Client: My target is a DUF4145 domain-containing protein from Micromonospora: MVVPPDNPDDPNYPDFEYTLLCCTNCREASLQVREHWVFDTPNEIPKFVYPARRQLSTDVPAELRREFEEARTCFEAKAYTATVVMVRRTLEGIGVDNDINDRPLARQIERMKTEGLIDNSIAEWADSLRALGNQGAHFTGRQVSREDANDALDFAEALLDHIYVYKKRFEEFRKRNEAKPASPPVRS

My starting minibinder is: SDREFRRQFILNAFPLRSYAPEASDEGIERAARELAREAPGLSEDEYFARLAELVDELEREARRAQ

The two are predicted to dock like this:
């Protein structure tokens, strides 16, 4: 007997064996309905958890979280060109949120680098995403692959986490655990 | 198949590149891969301790390559 996971996209998501197990555990009459979908109440049967994709931390500003979630929605709808365009909008939003409003986006990315918001390696990746998003924003036919869109999403998520969540937390962690022989006393 | 691992790999490469800027691309790739395998079972503090260890290793490797 296989107990399926709670992820609806998993190929093992509910089959007759999972349904029967839940019915057997839930009530005395559940066996009579093994061939039907049976949920006595949501509170008696563990709800089928539809594992959501990983949620962005609430430390990421709400407007940026919404922009990124729209990019995910586009990706799930297989709108890969739209996905990379929405990722480009998310990059612009990061700059705006940090009071960096340069145009075009290429200059905005460069200023984010020179102001220390991102480093060289991150800036090179952001510039590659800008170029991909520009390609998707022009009518040139469909050239954005699923893999390119997926990479764009992964980059955007990692960048948001880096800037808004982990950079500060990691710096605080290092200060708490530092022996203090070589670390500069720079605050913030 | 490998999508979740690849996503974790990218997510971990960012901080490694940021804190070990002199590290080689091969070193970053190796460290990011190791951290991606370990991270799902770690608390935040355990993750940061592991990240700090990898940064230190990468910095030492970079100094030896000079």
């Amino acid at each position: 007997m296989v107990v399926p996971p709670d992820n609806p996209d998993d190929p093992n998501y509910p089959d007759f064996e999972y349904t029967l197990l839940c019915c057997t555990n839930c009530r005395e009459a559940s066996l009579q309905v093994r061939e039907h979908w049976v949920f006595d109440t949501p509170n008696e049967i563990p709800k089928f958890v539809y594992p959501a994709r990983r949620q962005l931390s609430t430390d990421v500003p709400a407007e940026l979280r919404r922009e990124f979630e729209e990019a995910r929605t586009c990706f799930e709808a297989k709108a890969y060109t739209a996905t990379v365009v929405m990722v480009r909008r998310t990059l612009e939003g990061i700059g705006v949120d940090n009071d960096i409003n340069d145009r075009p986006l290429a200059r905005q990315i460069e200023r984010m680098k020179t102001e220390g918001l991102i480093d060289n390696s991150i800036a090179e990746w952001a510039d590659s995403l800008r170029a991909l998003g520009n390609q998707g924003a022009h009518f040139t036919g469909r050239q954005v692959s699923r893999e390119d869109a997926n990479d764009a999403l992964d980059f955007a998520e990692a960048l948001l986490d880096h800037i808004y969540v982990y950079k500060k937390r990691f710096e605080e962690f290092r200060k708490r655990n530092e022996a203090k022989p070589a670390s500069p006393p720079v605050r913030s | 198949s490998d999508r979740e691992f690849r996503r974790q790999f990218i997510l971990n490469a960012f901080p490694l590149r940021s804190y070990a800027p002199e590290a080689s691309d091969e070193g970053i790739e190796r460290a990011a891969r190791e951290l991606a395998r370990e991270a799902p079972g770690l608390s935040e503090d355990e993750y940061f301790a592991r990240l700090a260890e990898l940064v230190d290793e990468l910095e030492r490797e970079a100094r030896r390559a000079q």

How does it sit?

Consultant: The structures and binding effects discussed here are all computed, not measured. In binder helix 1, Ile10, Leu11 and Phe14 cover a patch around target Trp125, Phe155 and Ala158, while Arg6 and Arg7 form salt bridges with target Asp151 and Glu157. In binder helix 3, Phe48, Leu51 and Ala52 gather around target Phe170, while Glu44 and Asp45 pair with target Arg169 and Arg176. This is our first template, meaning the best design so far.

Client: Binder Glu59, in helix 3, has no lasting target contact. Is the E59K design predicted to bind more strongly than the template?

Consultant: Yes, stronger, so it becomes the template. Lys59 has no lasting contact either, but the binder shifts, pairing Arg3 with target Asp151 and setting Asp45 against target Phe173. The benefit may be indirect.

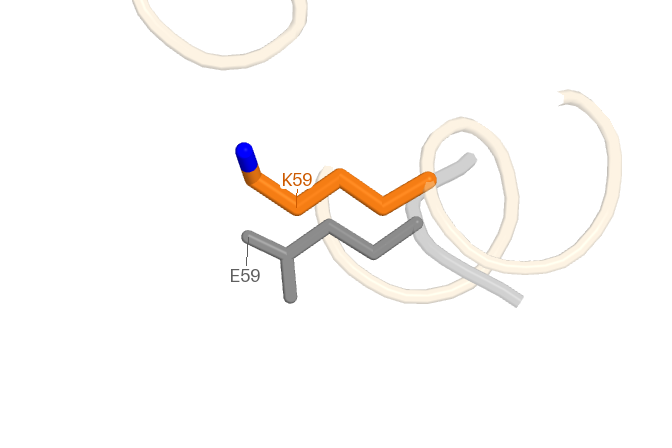
E59K, with the old side chain gray and the new orange; target residues, blue in close-ups, are too distant to appear here. In every panel, a dashed line is a polar contact in that particular model; the text counts only contacts that most of the models share.

Client: Binder Phe48 nestles among target Tyr166, Arg169, Phe170 and Phe173. What's the verdict on F48L?

Consultant: Unfavourable, with far weaker predicted binding. No reliable placement emerges, so I can only infer that the smaller leucine cannot fill this aromatic site.

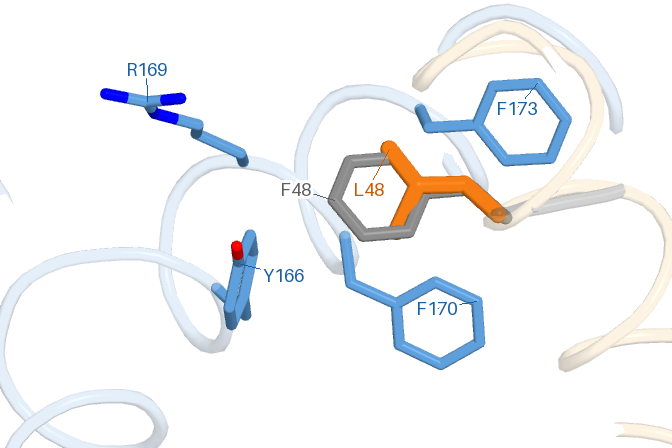
F48L overlaid on the template's pose, with target Tyr166, Arg169, Phe170 and Phe173.

Client: Next to Phe48, binder Ala49 also touches target Phe173. What is the expected affinity change for F48Y with A49R?

Consultant: A large decrease, and the binding position is uncertain. Burying a hydroxyl or crowding in an arginine could be costly, but their effects can't be separated.

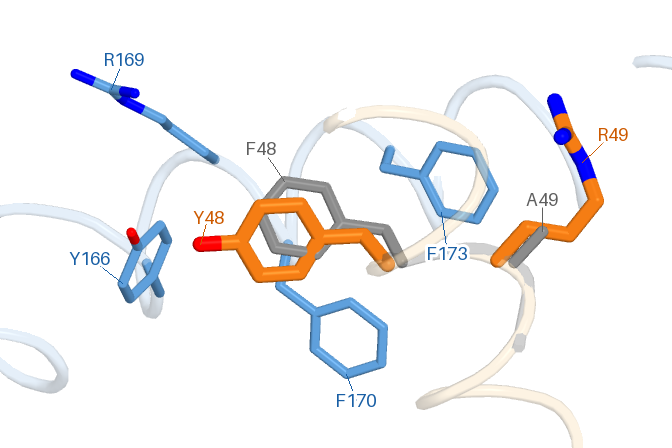
F48Y and A49R overlaid on the template's pose, with target Tyr166, Arg169, Phe170 and Phe173.

Client: Binder Arg6 pairs with target Asp151. I'm deciding whether to order R6K. Is it predicted to bind better or worse than the template?

Consultant: Worse; modelled binding drops. Lys6 only grazes target Trp125. The binder shifts, bringing Ile10 onto that tryptophan and Phe14 off it, and Arg7 loses a bridge to target Asp154. Arginine's broader charged tip may help hold this arrangement.

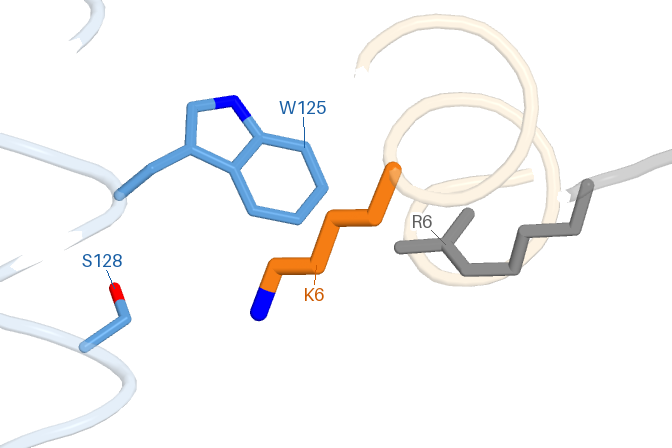
R6K, with the template overlaid on the new pose, near target Trp125 and Ser128.

Client: Binder Phe14 sits among target Ile122, Trp125, Phe155, Ala158, Leu159 and His162, and binder Leu51 touches target Phe170. Before I order F14Y with L51N, does the pair hurt binding?

Consultant: Yes, predicted binding suffers badly, with no dependable pose. Both swaps put polar groups against greasy surfaces, so either could be responsible.

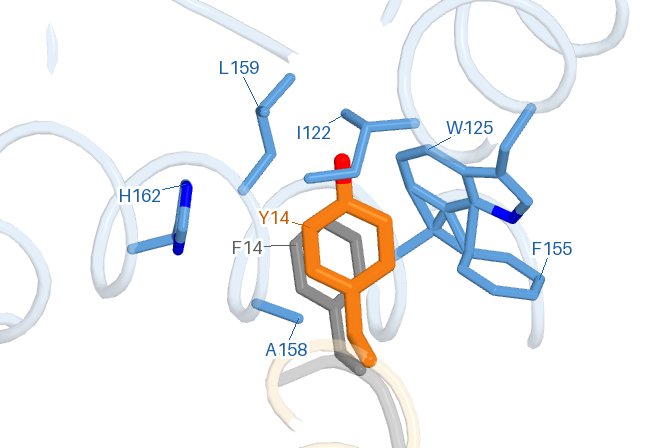
F14Y overlaid on the template's pose, with target Ile122, Trp125, Phe155, Ala158, Leu159 and His162.

Client: Back to binder Phe48 in its aromatic site. Is the F48W design a stronger binder than the template?

Consultant: No, it's predicted to be weaker. Trp48 keeps the same partners, but the binder moves, bringing Pro15 and Tyr47 against target Tyr166. The larger ring probably forces a poorer fit.

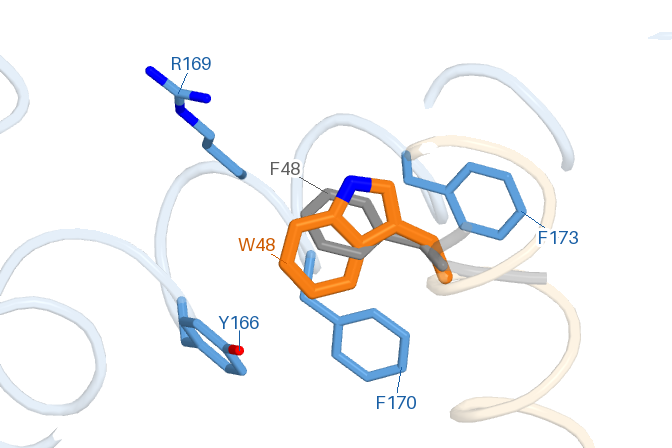
F48W among target Tyr166, Arg169, Phe170 and Phe173.

Client: Binder Tyr19, in helix 1, touches target His162, Phe170 and Arg174. What's the verdict on Y19N?

Consultant: Unfavourable, with weaker computed binding. Asn19 retains only target Phe170, and binder Arg3 loses its bridges to target Asp151 and Asp154 as the pose changes. A small amide likely covers less surface than a ring.

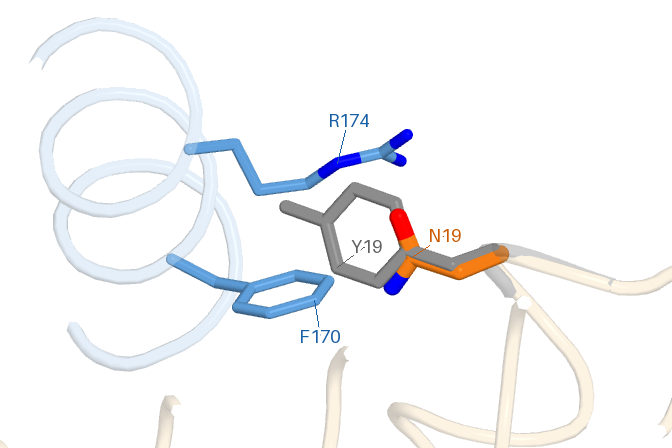
Y19N, with the template overlaid on the new pose, near target Phe170 and Arg174.

Client: Binder Pro15, in helix 1, makes no consistent target contact. What is the expected affinity change for P15L?

Consultant: A large increase, making this the template. Leu15 reaches target His162, Tyr166 and Lys167, and the binder resettles, with Arg6 replacing Arg7 in the bridge to target Asp154. Leucine probably buries unused surface, and may suit the helix better than proline.

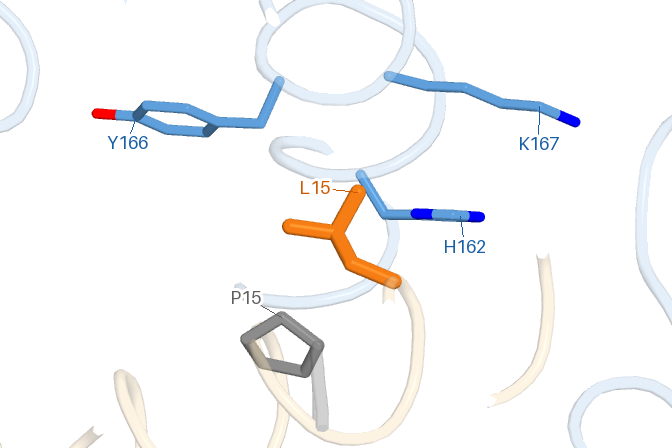
P15L beside target His162, Tyr166 and Lys167.

Client: Binder Ser18 brushes target Asp119 and His162. Binder Tyr19 now touches target Phe170, Glu171 and Arg174, hydrogen-bonding to the glutamate. If I order S18H with Y19F, should I expect better or worse binding?

Consultant: Better; predicted binding improves, and both swaps join the template. His18 lies against target His162 and Lys167, and Phe19 against target Lys167, Phe170 and Glu171, though binder Leu15 leaves target His162. The rings plausibly extend the packing, but neither earns the credit alone.

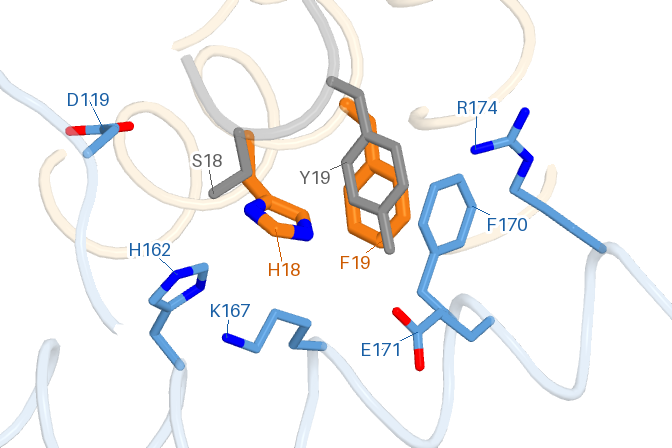
S18H and Y19F with target Asp119, His162, Lys167, Phe170, Glu171 and Arg174.

Client: Binder His18 has those contacts, and Leu51 still rests on target Phe170. Before H18E with L51D goes on the order sheet, does it hurt?

Consultant: Yes, computed binding suffers greatly. Both positions keep their partners, and Glu18 even forms a salt bridge with target Lys167, but binder Leu15 loses that lysine. I suspect the cost of burying Asp51's charge against a ring, though either swap could contribute.

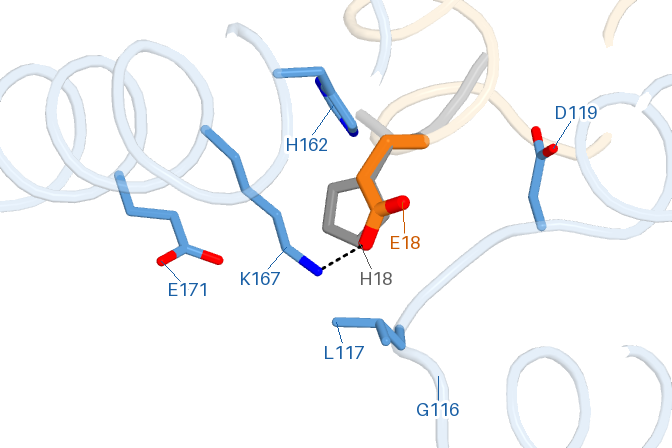
H18E near target Asp119, His162, Lys167 and Glu171.

Client: Binder Arg17, in helix 1, leans on target Asp119. Is the R17T design stronger than the template?

Consultant: No, equivalent in predicted binding, so the template stays. Thr17 skims target Asp119 and Ser121, while binder His18 trades target His162 for a hydrogen bond to that aspartate, perhaps compensating.

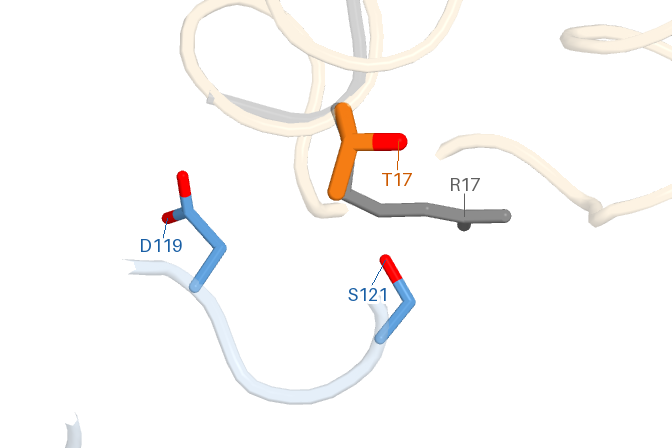
R17T beside target Asp119 and Ser121.

Client: Binder Arg6 now bridges to target Asp154. What's the verdict on R6M?

Consultant: Neutral. Predicted binding is essentially unchanged, and Arg6 stays. Met6 hardly reaches that aspartate, and binder Arg7 loses a bridge to target Asp161, suggesting these pairings are dispensable here.

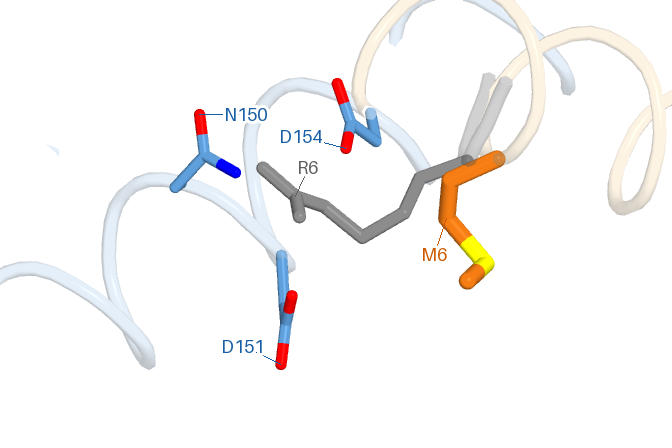
R6M near target Asn150, Asp151 and Asp154.

Client: Binder Phe14 contacts target Ile122, Phe155, Ala158, Leu159 and His162. What is the expected affinity change for F14A?

Consultant: A decrease. Ala14 reaches only target Ile122 and His162, probably leaving the hydrophobic pocket underfilled.

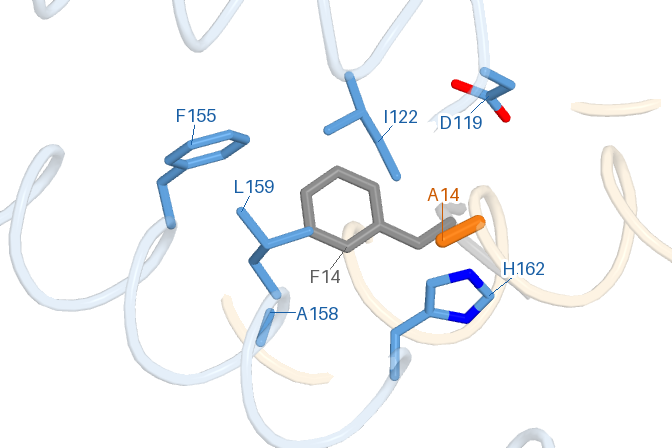
F14A with target Asp119, Ile122, Phe155, Ala158, Leu159 and His162.

Client: I'm considering F14K, replacing the same ring in that pocket. Does it bind better or worse than the template?

Consultant: Much worse; predicted binding drops sharply. Lys14 also keeps only target Ile122 and His162, and binder Arg7 and Ile10 lose contacts. A charge in greasy surroundings likely compounds the loss of the ring.

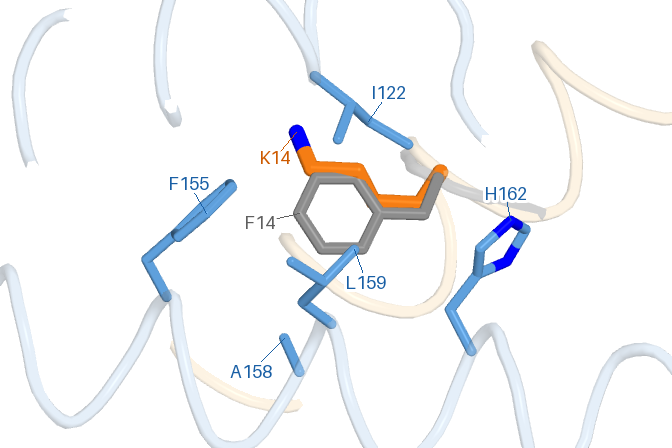
F14K with target Ile122, Phe155, Ala158, Leu159 and His162.

Client: Before I order R6K on this template, where binder Arg6 pairs with target Asp154, does it hurt binding?

Consultant: No, it's predicted to be essentially neutral, and isn't adopted. Lys6 pairs with target Asp151 instead. The swap was costly earlier, so the added packing may have made this position more forgiving.

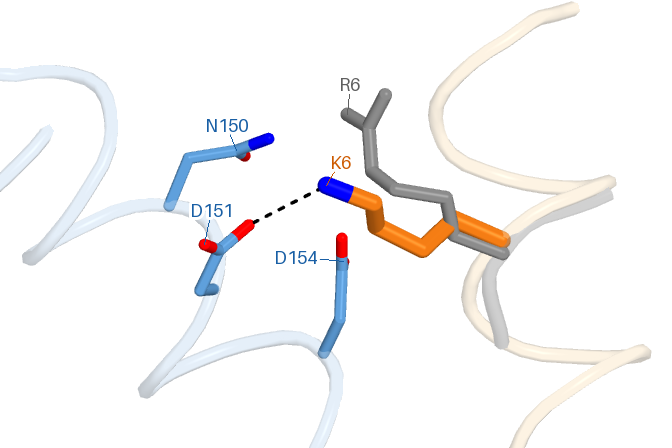
R6K near target Asn150, Asp151 and Asp154.

Client: Binder Glu4, in helix 1, only grazes target Arg54. Is the E4L design a stronger binder?

Consultant: No, it's modelled as equivalent, so Glu4 stays. Leu4 finds no regular partner, which suggests a peripheral position.

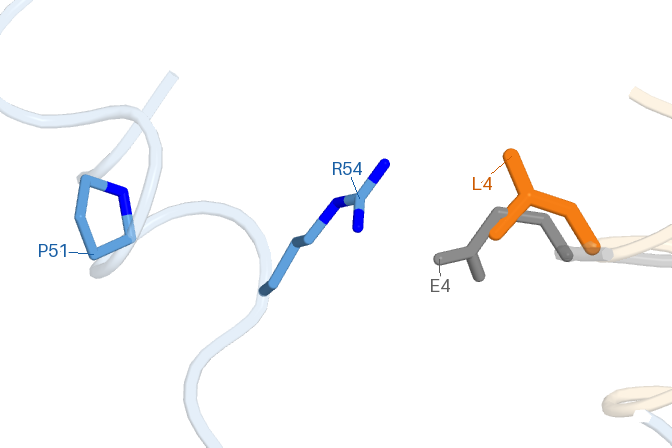
E4L near target Pro51 and Arg54.

Client: Binder Ala52, in helix 3, touches target Phe170. What's the verdict on A52I?

Consultant: Unfavourable, with weaker predicted binding. Ile52 adds target Phe173 and Arg174, yet binder Ile10 loses target Phe155. The contacts don't clearly explain the result; the branched side chain may disturb how the helices sit.

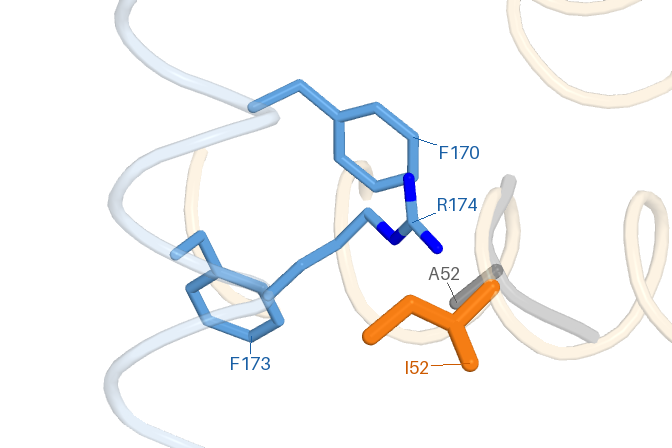
A52I beside target Phe170, Phe173 and Arg174.

Client: Binder Arg6 pairs with target Asp154, while binder Arg7 pairs with target Asp161 and touches Glu157 and the like-charged Arg54 there. What is the expected affinity change for R6Q with R7N?

Consultant: A large decrease. The binder shifts, with Gln6 meeting target Leu21 and Asn7 meeting target Asp154, and both bridges vanish. Since R6M was tolerated, the likelier cause is changing Arg7 or removing both charges facing this acidic stretch.

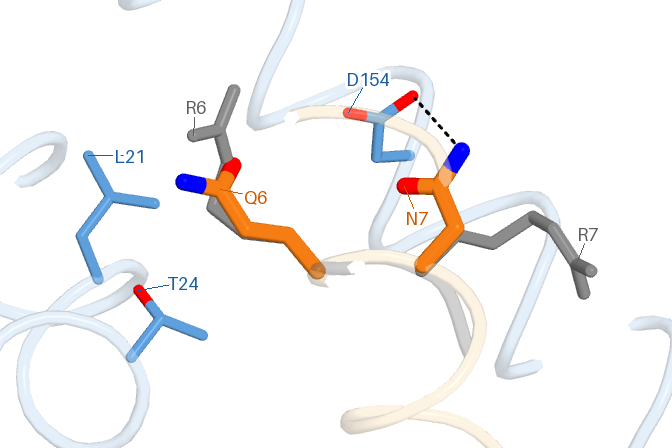
R6Q and R7N, with the template overlaid on the new pose, near target Leu21, Thr24 and Asp154.

Client: Which design comes out best overall?

Consultant: The one carrying E59K, P15L, S18H and Y19F. It has a confidently modelled interface and is predicted to bind far better than the start: SDREFRRQFILNAFLLRHFAPEASDEGIERAARELAREAPGLSEDEYFARLAELVDELKREARRAQ

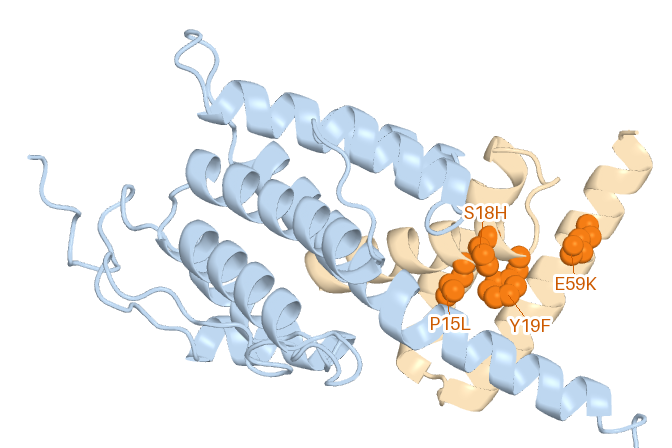
The final complex, target pale blue and binder pale orange, with side chains that differ from the start as orange spheres.

Client: So what does this target want from a binder?

Consultant: The predictions favour two phenylalanine anchors: binder Phe14 in the pocket around target Phe155 and Leu159, and binder Phe48 among target Tyr166, Phe170 and Phe173. Between these sites, they favour leucine at binder position 15 and, as a pair, histidine at 18 and phenylalanine at 19. Lysine at 59 helps without a steady contact.

They also favour keeping binder position 52 small, probably keeping 51 hydrophobic, and retaining positive charge opposite the target's acidic stretch, with Arg7 seemingly more important than Arg6. Binder positions 4 and 17 tolerate the swaps tried, while the salt bridges from Glu44 and Asp45 remain untested. For predicted affinity, avoid shrinking either anchor, enlarging Phe48, removing the ring at 19, or putting polar or charged groups against the hydrophobic patches.